# Mutations in an antibody Fv against probable cold shock protein A

The target was the bacterial probable cold shock protein A: MTSGTVKWFDSKKGFGFIASDGGGPDVFVDYTEVQGAGFRSLREGQRVEFEVRRAKAGPEARGVRLLLG

The starting Fv, numbered sequentially along each chain, was: VH: EVQLVQSGAEVKKPGASVKVSCKASGYTDTRDWVHWVRQAPGQGLEWIGGIIPELGIAKYRQKFQGRVTMTADTSTSTVYMELSSLRSEDTAVYYCARLDSDDDDDPFYRYNAVWGQGTLVTVSS VL: DVQVTQSPSSLSASVGDRVTITCRSSQSVNPWISIYSLSWYLHKPGKAPQLLIYEASNRASGVPDRFSGSGSGTDFTLTISSLQPEDFATYYCMQKNGKIATFGQGTKVEIK

Modelled complex:
Amino acid sequence: MTSGTVKWFDSKKGFGFIASDGGGPDVFVDYTEVQGAGFRSLREGQRVEFEVRRAKAGPEARGVRLLLG
Amino acid sequence: EVQLVQSGAEVKKPGASVKVSCKASGYTDTRDWVHWVRQAPGQGLEWIGGIIPELGIAKYRQKFQGRVTMTADTSTSTVYMELSSLRSEDTAVYYCARLDSDDDDDPFYRYNAVWGQGTLVTVSS
Amino acid sequence: DVQVTQSPSSLSASVGDRVTITCRSSQSVNPWISIYSLSWYLHKPGKAPQLLIYEASNRASGVPDRFSGSGSGTDFTLTISSLQPEDFATYYCMQKNGKIATFGQGTKVEIK
């Protein structure tokens, strides 16, 4: 499990990027990996917890959940 | 005006591979999906997958997973779809497309849905 | 996987008729979140598909007023208020949820 902050998310295109707390490349997030009922969307600045999968084009997030503040 | 121009028709034998190109002219949002859709004779439209050209991120319909690869070369505004292990049922017209109208939130990229002219791929013995 | 079902599969009609085609999606389309868009396309042999309606009810640029779309959730309708000779074609609904696009099986509109 890794923590990070949503850098940006485009709800129309269905994807965005997370800045990982530990540094390194930004992590791609697809809306289908966002956990929760109803809308699967993120906003800039949201705190999240996720797993990282390495893919051909770079790191991708899995099982993204909001960290409630 | 945005146009998508595809490579020419191909005739292939079963078991071979085909790589179809799709070149954009005009302004396109390279951070949005370019889709590939096919239509076999007598069949409807079938989505194959898509790629975000700037990111190189591709996603595929499960049916094609393992047989399809999509790539992009943003320096030439071109995306590619390669389909391997061809079968006779892969005979179809293959389209690249941007499937949605853009909205006003992205002032650099505005377009209606845009389709390439289609590429006929024939797989025969 | 999202499934999209059109009805009818085909119909015969005359110039001037009102035509209604329905589309049902296995996944709800929320009009307040554009990631779950529903579109209608016209397709004629030898031509690329043509967008008619996007986001359920918006006519694409250059599409005549006789075409209208309605619906929300899982149930959507394309209406042609007065069929013209150029409207004999196959119509597809398409649900897009960001990266994945799913087409209905098509509705062929033929001249009676």

All structures and effects on binding reported here were computed, and none was measured in an experiment.

Step 1. Heavy I57Y + light I33L changed two isoleucines that lay against target phenylalanines, heavy I57 in CDR-H2 against F28 and light I33 in CDR-L1 against F39. The variant ranked worse than the starting design, which remained the running best. It could not be placed reliably on the target, and this step alone did not show which mutation was responsible.

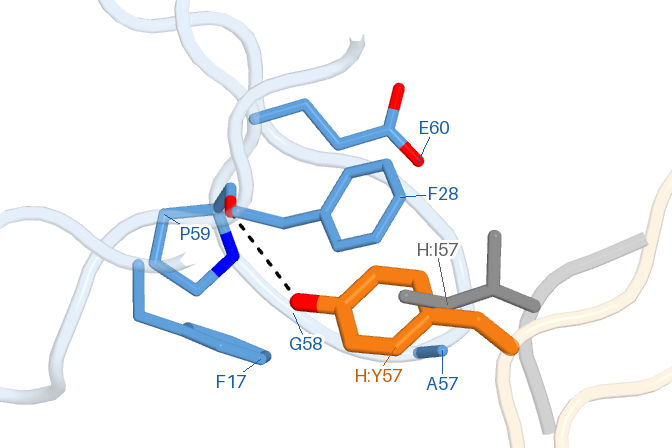
Heavy I57Y near target F17, F28 and E60, with the old side chain in gray, the new one in orange and target residues in blue. Here and below, any dashes link polar atoms that lie close in one sampled model; the text follows the consensus of the predictions, so the two can differ.

Step 2. Light I33L was tried alone, again altering the contact with target F39. It was predicted to improve binding and became the running best. Leucine still rested on F39, perhaps fitting the ring better because it branches farther from the backbone. Elsewhere, a like-charge approach between heavy K59 and target R53 disappeared. The comparison implicated heavy I57Y in the loss at step 1.

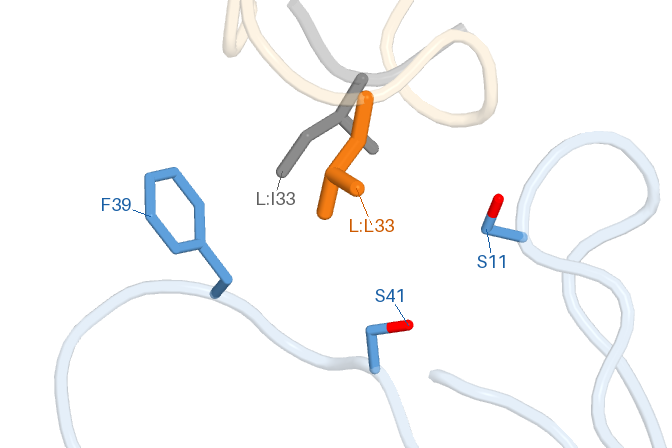
Light I33L with target S11, F39 and S41.

Step 3. Light S34E put an acid in CDR-L1, where serine had lain against target K12. The variant scored below the running best and was dropped. Glutamate kept the contact and formed a salt bridge with K12, while light I35 gained packing against target S11 and K12. These contacts did not explain the loss, although an exposed salt bridge may not repay the cost of desolvating its charges.

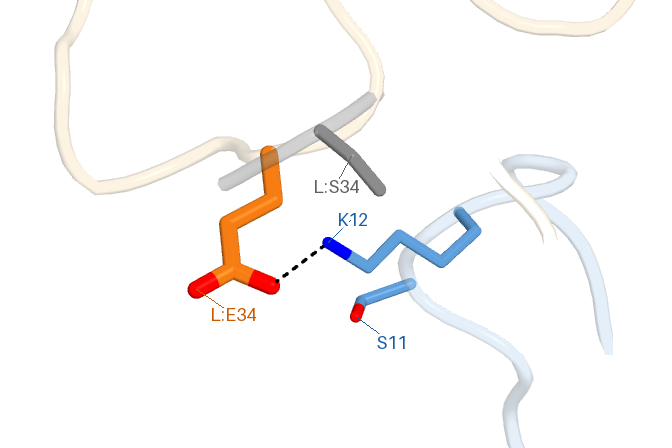
Light S34E beside target S11 and K12.

Step 4. Heavy L55T replaced a CDR-H2 leucine that sat against target F17. The variant was expected to be a much weaker binder and was not kept. No dependable model of the complex emerged. Threonine is shorter and more polar than leucine, and probably could not cover the aromatic surface.

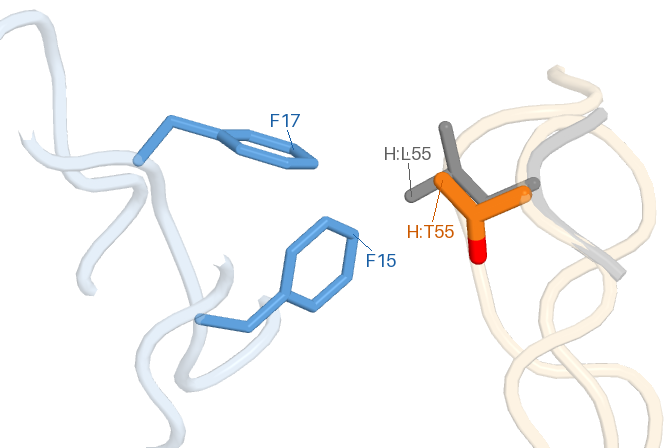
Heavy L55T near target F15 and F17, with the variant laid onto the earlier design's pose.

Step 5. Light G98V added a branched side chain to CDR-L3, at a glycine that only grazed target K13 and Y31. It ranked far worse, leaving the running best unchanged. Its binding mode was uncertain, but the loop may have lacked room for a side chain or needed a backbone conformation that glycine adopts most easily.

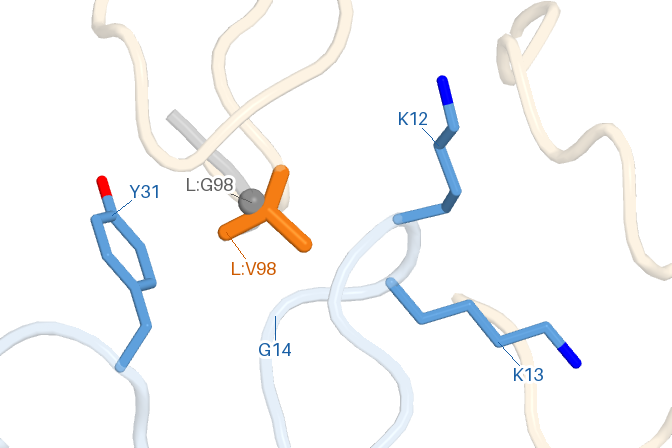
Light G98V with target K12, K13, G14 and Y31.

Step 6. Heavy R31S + light S34L altered the first CDR of each chain. Heavy R31 had leaned on target W8 and hydrogen-bonded through its backbone to target K13, and light S34 had contacted target K12. The pair scored about level with the running best and was not retained. Heavy S31 made a hydrogen bond to K13 but no longer reached W8, and light L34 merely brushed target S11. The two effects could have been small or could have cancelled.

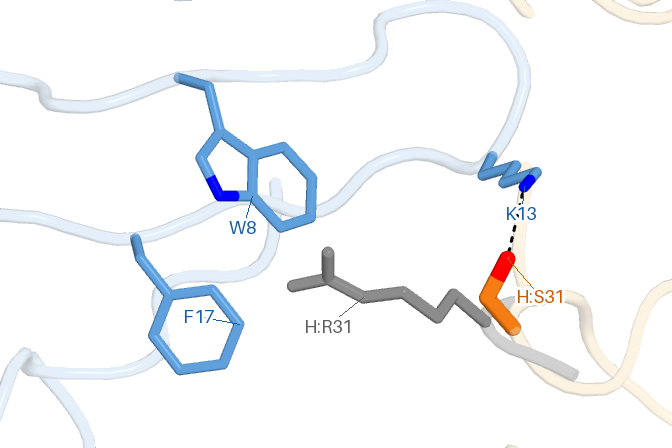
Heavy R31S with target W8, K13 and F17.

Step 7. Light I100L + A101L changed adjacent CDR-L3 residues, neither in steady contact with the target. The pair was expected to enhance affinity, and both mutations were carried forward. Light L100 lightly touched target Y31, and light L101 made no lasting contact. Packing was lost between heavy R31 and target W8, and between light N97 and Y31. The contacts thus left the gain unexplained; better support of the loop was one possibility.

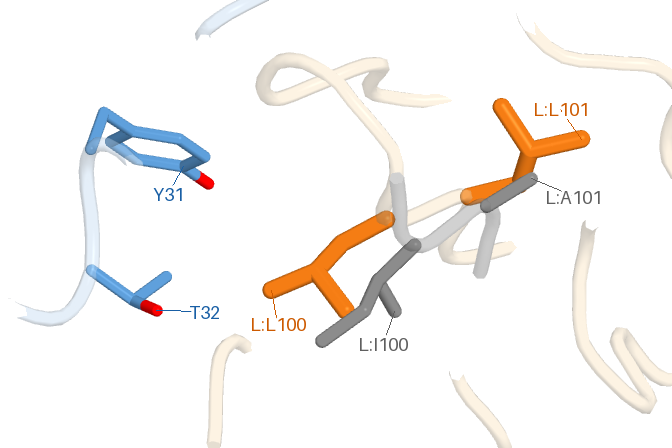
Light I100L + A101L near target Y31 and T32.

Step 8. Heavy D32I + D102S removed two aspartates. Heavy D32 in CDR-H1 had lain against target K13, and heavy D102 in CDR-H3 had made a backbone hydrogen bond to target K12. Binding was predicted to be severely impaired, so the pair was discarded. No reliable pose was obtained. Removing negative charge beside two lysines plausibly cost electrostatic attraction, though the share of each mutation was unknown.

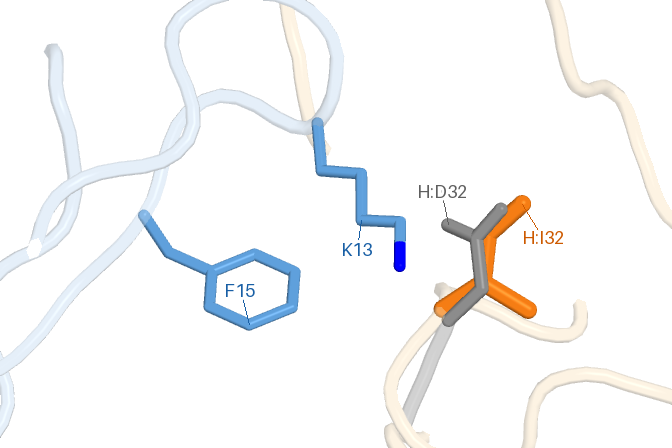
Heavy D32I beside target K13 and F15.

Step 9. Light I35A + K99Y shortened a CDR-L1 residue that contacted target S11 and Y31, and replaced a CDR-L3 lysine salt-bridged to target D30. The ranking hardly moved, and the running best stood. Light A35 had no steady contact, whereas light Y99 lay against D30 and Y31. The new aromatic packing may have offset the lost interactions.

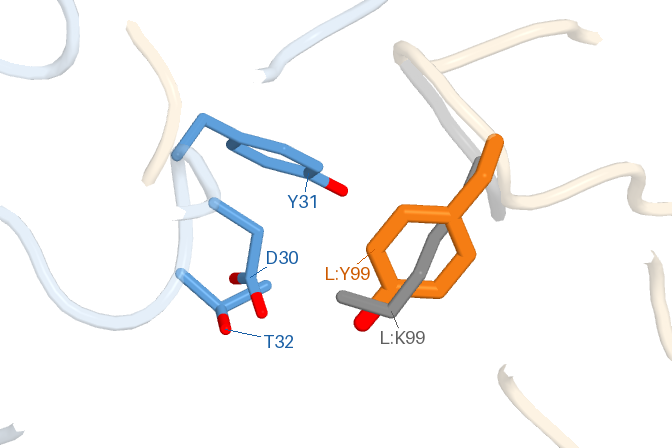
Light K99Y with target D30, Y31 and T32.

Step 10. Heavy I57L + light L100Y exchanged the isoleucine on target F28 for its isomer and enlarged a residue at the edge of target Y31. This variant scored far below the running best and was set aside. Its position on the target was unresolved. Altered branching against F28 or crowding in CDR-L3 could each have been the cause.

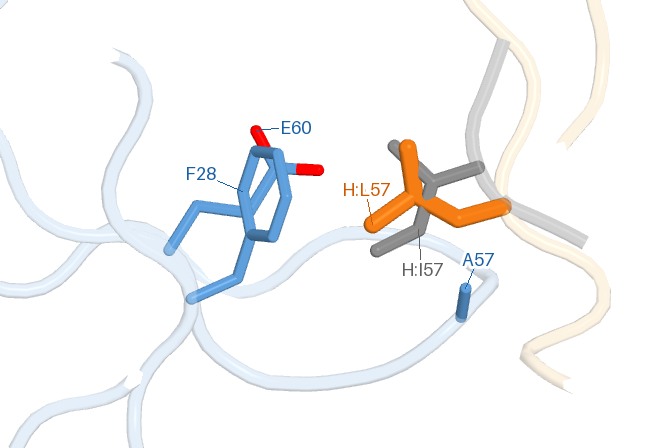
Heavy I57L with target F28, A57 and E60.

Step 11. Heavy I57W, on its own, placed an indole where isoleucine had met target F28. It was expected to reduce affinity sharply and was rejected. The complex could not be modelled with confidence. Together with the tyrosine and leucine variants, the result suggested a site that suited the compact, beta-branched shape of isoleucine.

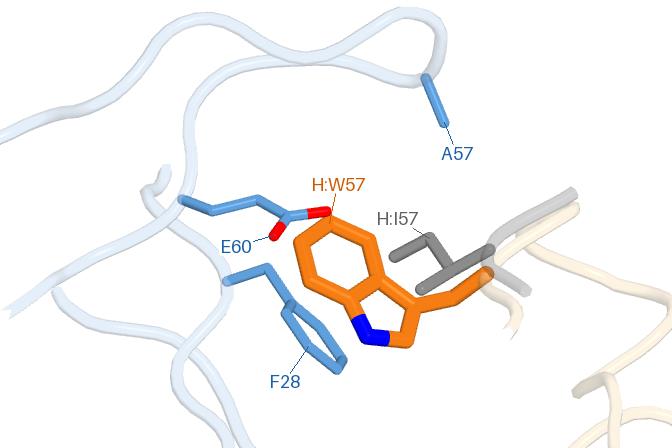
Heavy I57W near target F28, A57 and E60, with the variant laid onto the earlier design's pose.

Step 12. Heavy D32E + light Y36V lengthened the acid lying against target K13 and shrank a CDR-L1 tyrosine that skimmed target Y31 and R40. The pair ranked worse and was not adopted. Heavy E32 still contacted K13, and light V36 remained in faint contact with Y31 alone. Such small differences gave no clear explanation; either the longer acid or the missing ring might have disturbed its loop.

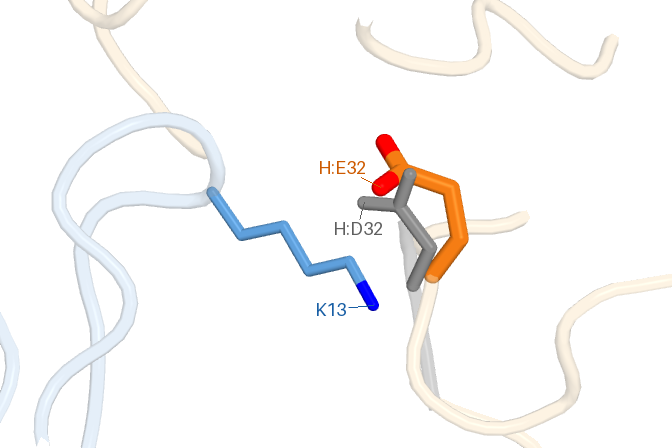
Heavy D32E beside target K13.

Step 13. Heavy R31W replaced a CDR-H1 arginine that by then made only its backbone hydrogen bond to target K13. The variant scored far above the running best and took its place. Tryptophan preserved that bond and packed against target W8. Heavy L55 also reached target F28, although heavy D104 lost a salt bridge to target K12. The gain probably came from the indole covering W8 more fully than arginine or serine could.

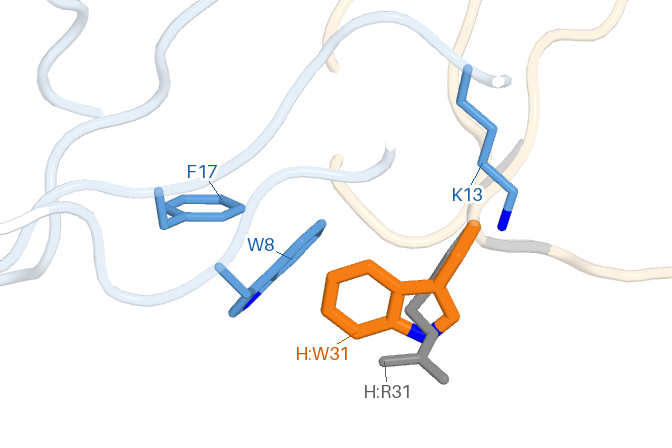
Heavy R31W with target W8, K13 and F17.

Step 14. Heavy L99F + light N97L changed a CDR-H3 residue with no steady target contact and a CDR-L3 residue whose backbone hydrogen-bonded to target Y31. Expected to be a stronger binder, the variant became the running best. Light L97 kept the bond and added packing on Y31, while heavy F99 still had no steady target partner. The salt bridge from heavy D104 to target K12 returned, and light S34 and I35 lost contacts in the target's S11 to G14 stretch. Nonpolar cover of Y31 was a plausible reason, but an indirect contribution from heavy F99 could not be excluded.

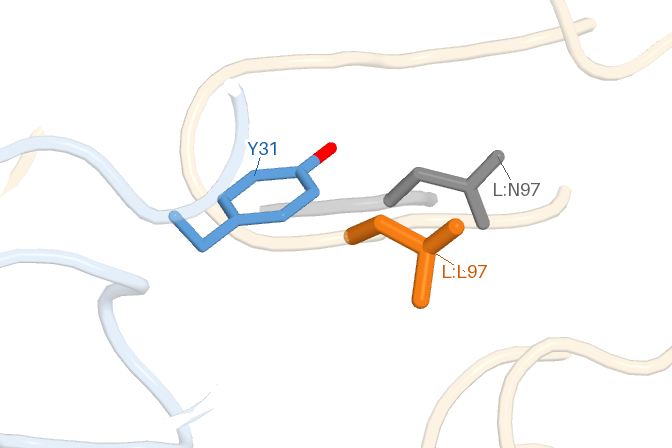
Light N97L beside target Y31.

Step 15. Light N30E + G98Y altered a CDR-L1 asparagine resting on target F39 and the CDR-L3 glycine that grazed target K12, K13, G14 and Y31. The pair was predicted to impair binding greatly and was dropped. Light Y98 pressed against G14 and Y31, but light E30 lost contact with F39. Also lost were the hydrogen bond from heavy W31 to K13, the salt bridge from heavy D104 to K12 and the packing of light K99 on target D30. In line with step 5, bulk at light position 98 may have displaced the target, and a charge beside F39 may have added to the cost.

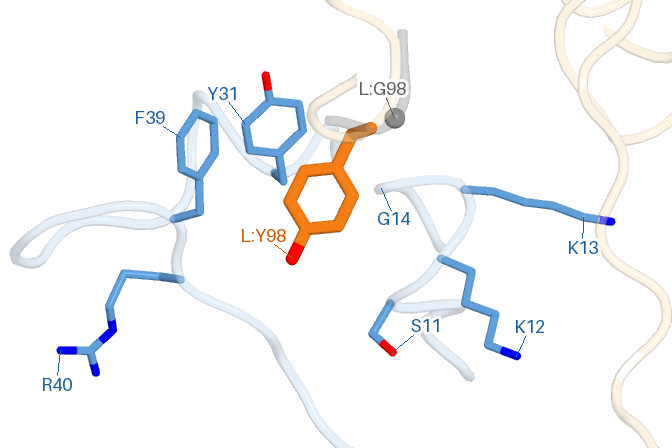
Light G98Y with target residues including K12, K13, G14, Y31 and F39.

Step 16. Heavy W31R + I57Y restored arginine in place of the tryptophan that engaged target W8 and K13, and again substituted the isoleucine on target F28. The variant ranked far worse, so the running best was kept. Heavy R31 held the backbone bond to K13 but not the W8 contact. Heavy Y57 spread over target F17, F28, A57, G58 and E60 and hydrogen-bonded to the backbone of target P59, while heavy L55 lost its contact with F28. Losing the tryptophan probably explained much of the drop, and the tyrosine's broader contacts did not make up for it.

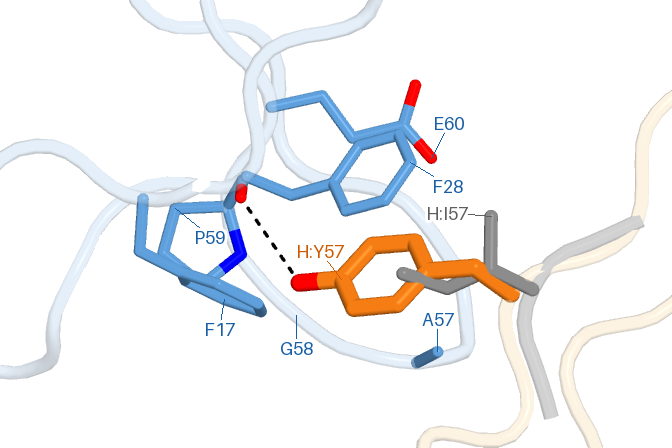
Heavy I57Y with target F17, F28 and A57 to E60.

Step 17. Light V29Q introduced a polar side chain at a CDR-L1 position with no steady target contact. Predicted binding was essentially unchanged, and the mutation was not taken forward. Glutamine just reached target G38, probably too peripheral a contact to matter.

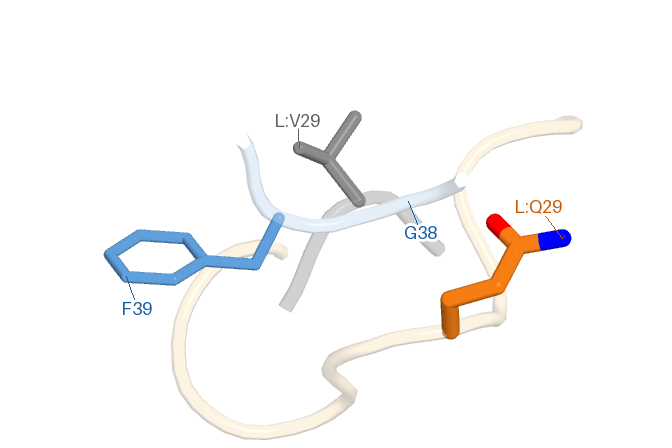
Light V29Q near target G38 and F39, with the old binder laid onto the new pose.

The best design overall was that of step 14, carrying heavy R31W + L99F and light I33L + N97L + I100L + A101L. It ranked far better than the start, and its interface was predicted with confidence.

Its sequence was: VH: EVQLVQSGAEVKKPGASVKVSCKASGYTDTWDWVHWVRQAPGQGLEWIGGIIPELGIAKYRQKFQGRVTMTADTSTSTVYMELSSLRSEDTAVYYCARFDSDDDDDPFYRYNAVWGQGTLVTVSS VL: DVQVTQSPSSLSASVGDRVTITCRSSQSVNPWLSIYSLSWYLHKPGKAPQLLIYEASNRASGVPDRFSGSGSGTDFTLTISSLQPEDFATYYCMQKLGKLLTFGQGTKVEIK

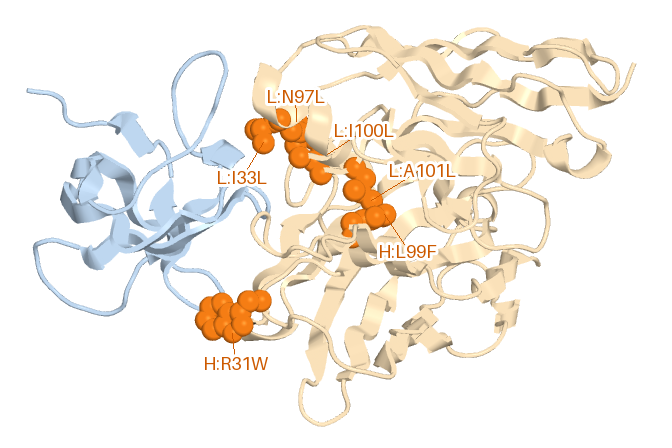
The final complex, with the target in pale blue, the binder in pale orange and side chains that differ from the start as orange spheres.

The predictions favored covering the target's exposed aromatic residues with nonpolar side chains of matching shape. The clearest cases were heavy W31 on target W8, heavy L55 on target F17 and F28, heavy I57 on F28, and light L33 on target F39. Heavy W33 and I52 covered target F15 but were never varied. Light L97 on target Y31 was favored only as part of a pair, as were heavy F99 and light L100 and L101, which made little or no target contact.

Around this core, the best-ranked model matched charges: heavy D29 and D32 at target K13, heavy D104 at target K12, heavy K59 at target E60, and light K99 at target D30, although tyrosine was tolerated there alongside light I35A. The predictions disfavored threonine at heavy 55, aromatic rings at heavy 57, bulk in place of light G98, glutamate at light 34 and the joint removal of heavy D32 and D102. Extra contacts alone did not ensure better predicted binding, since several variants gained them and still ranked worse.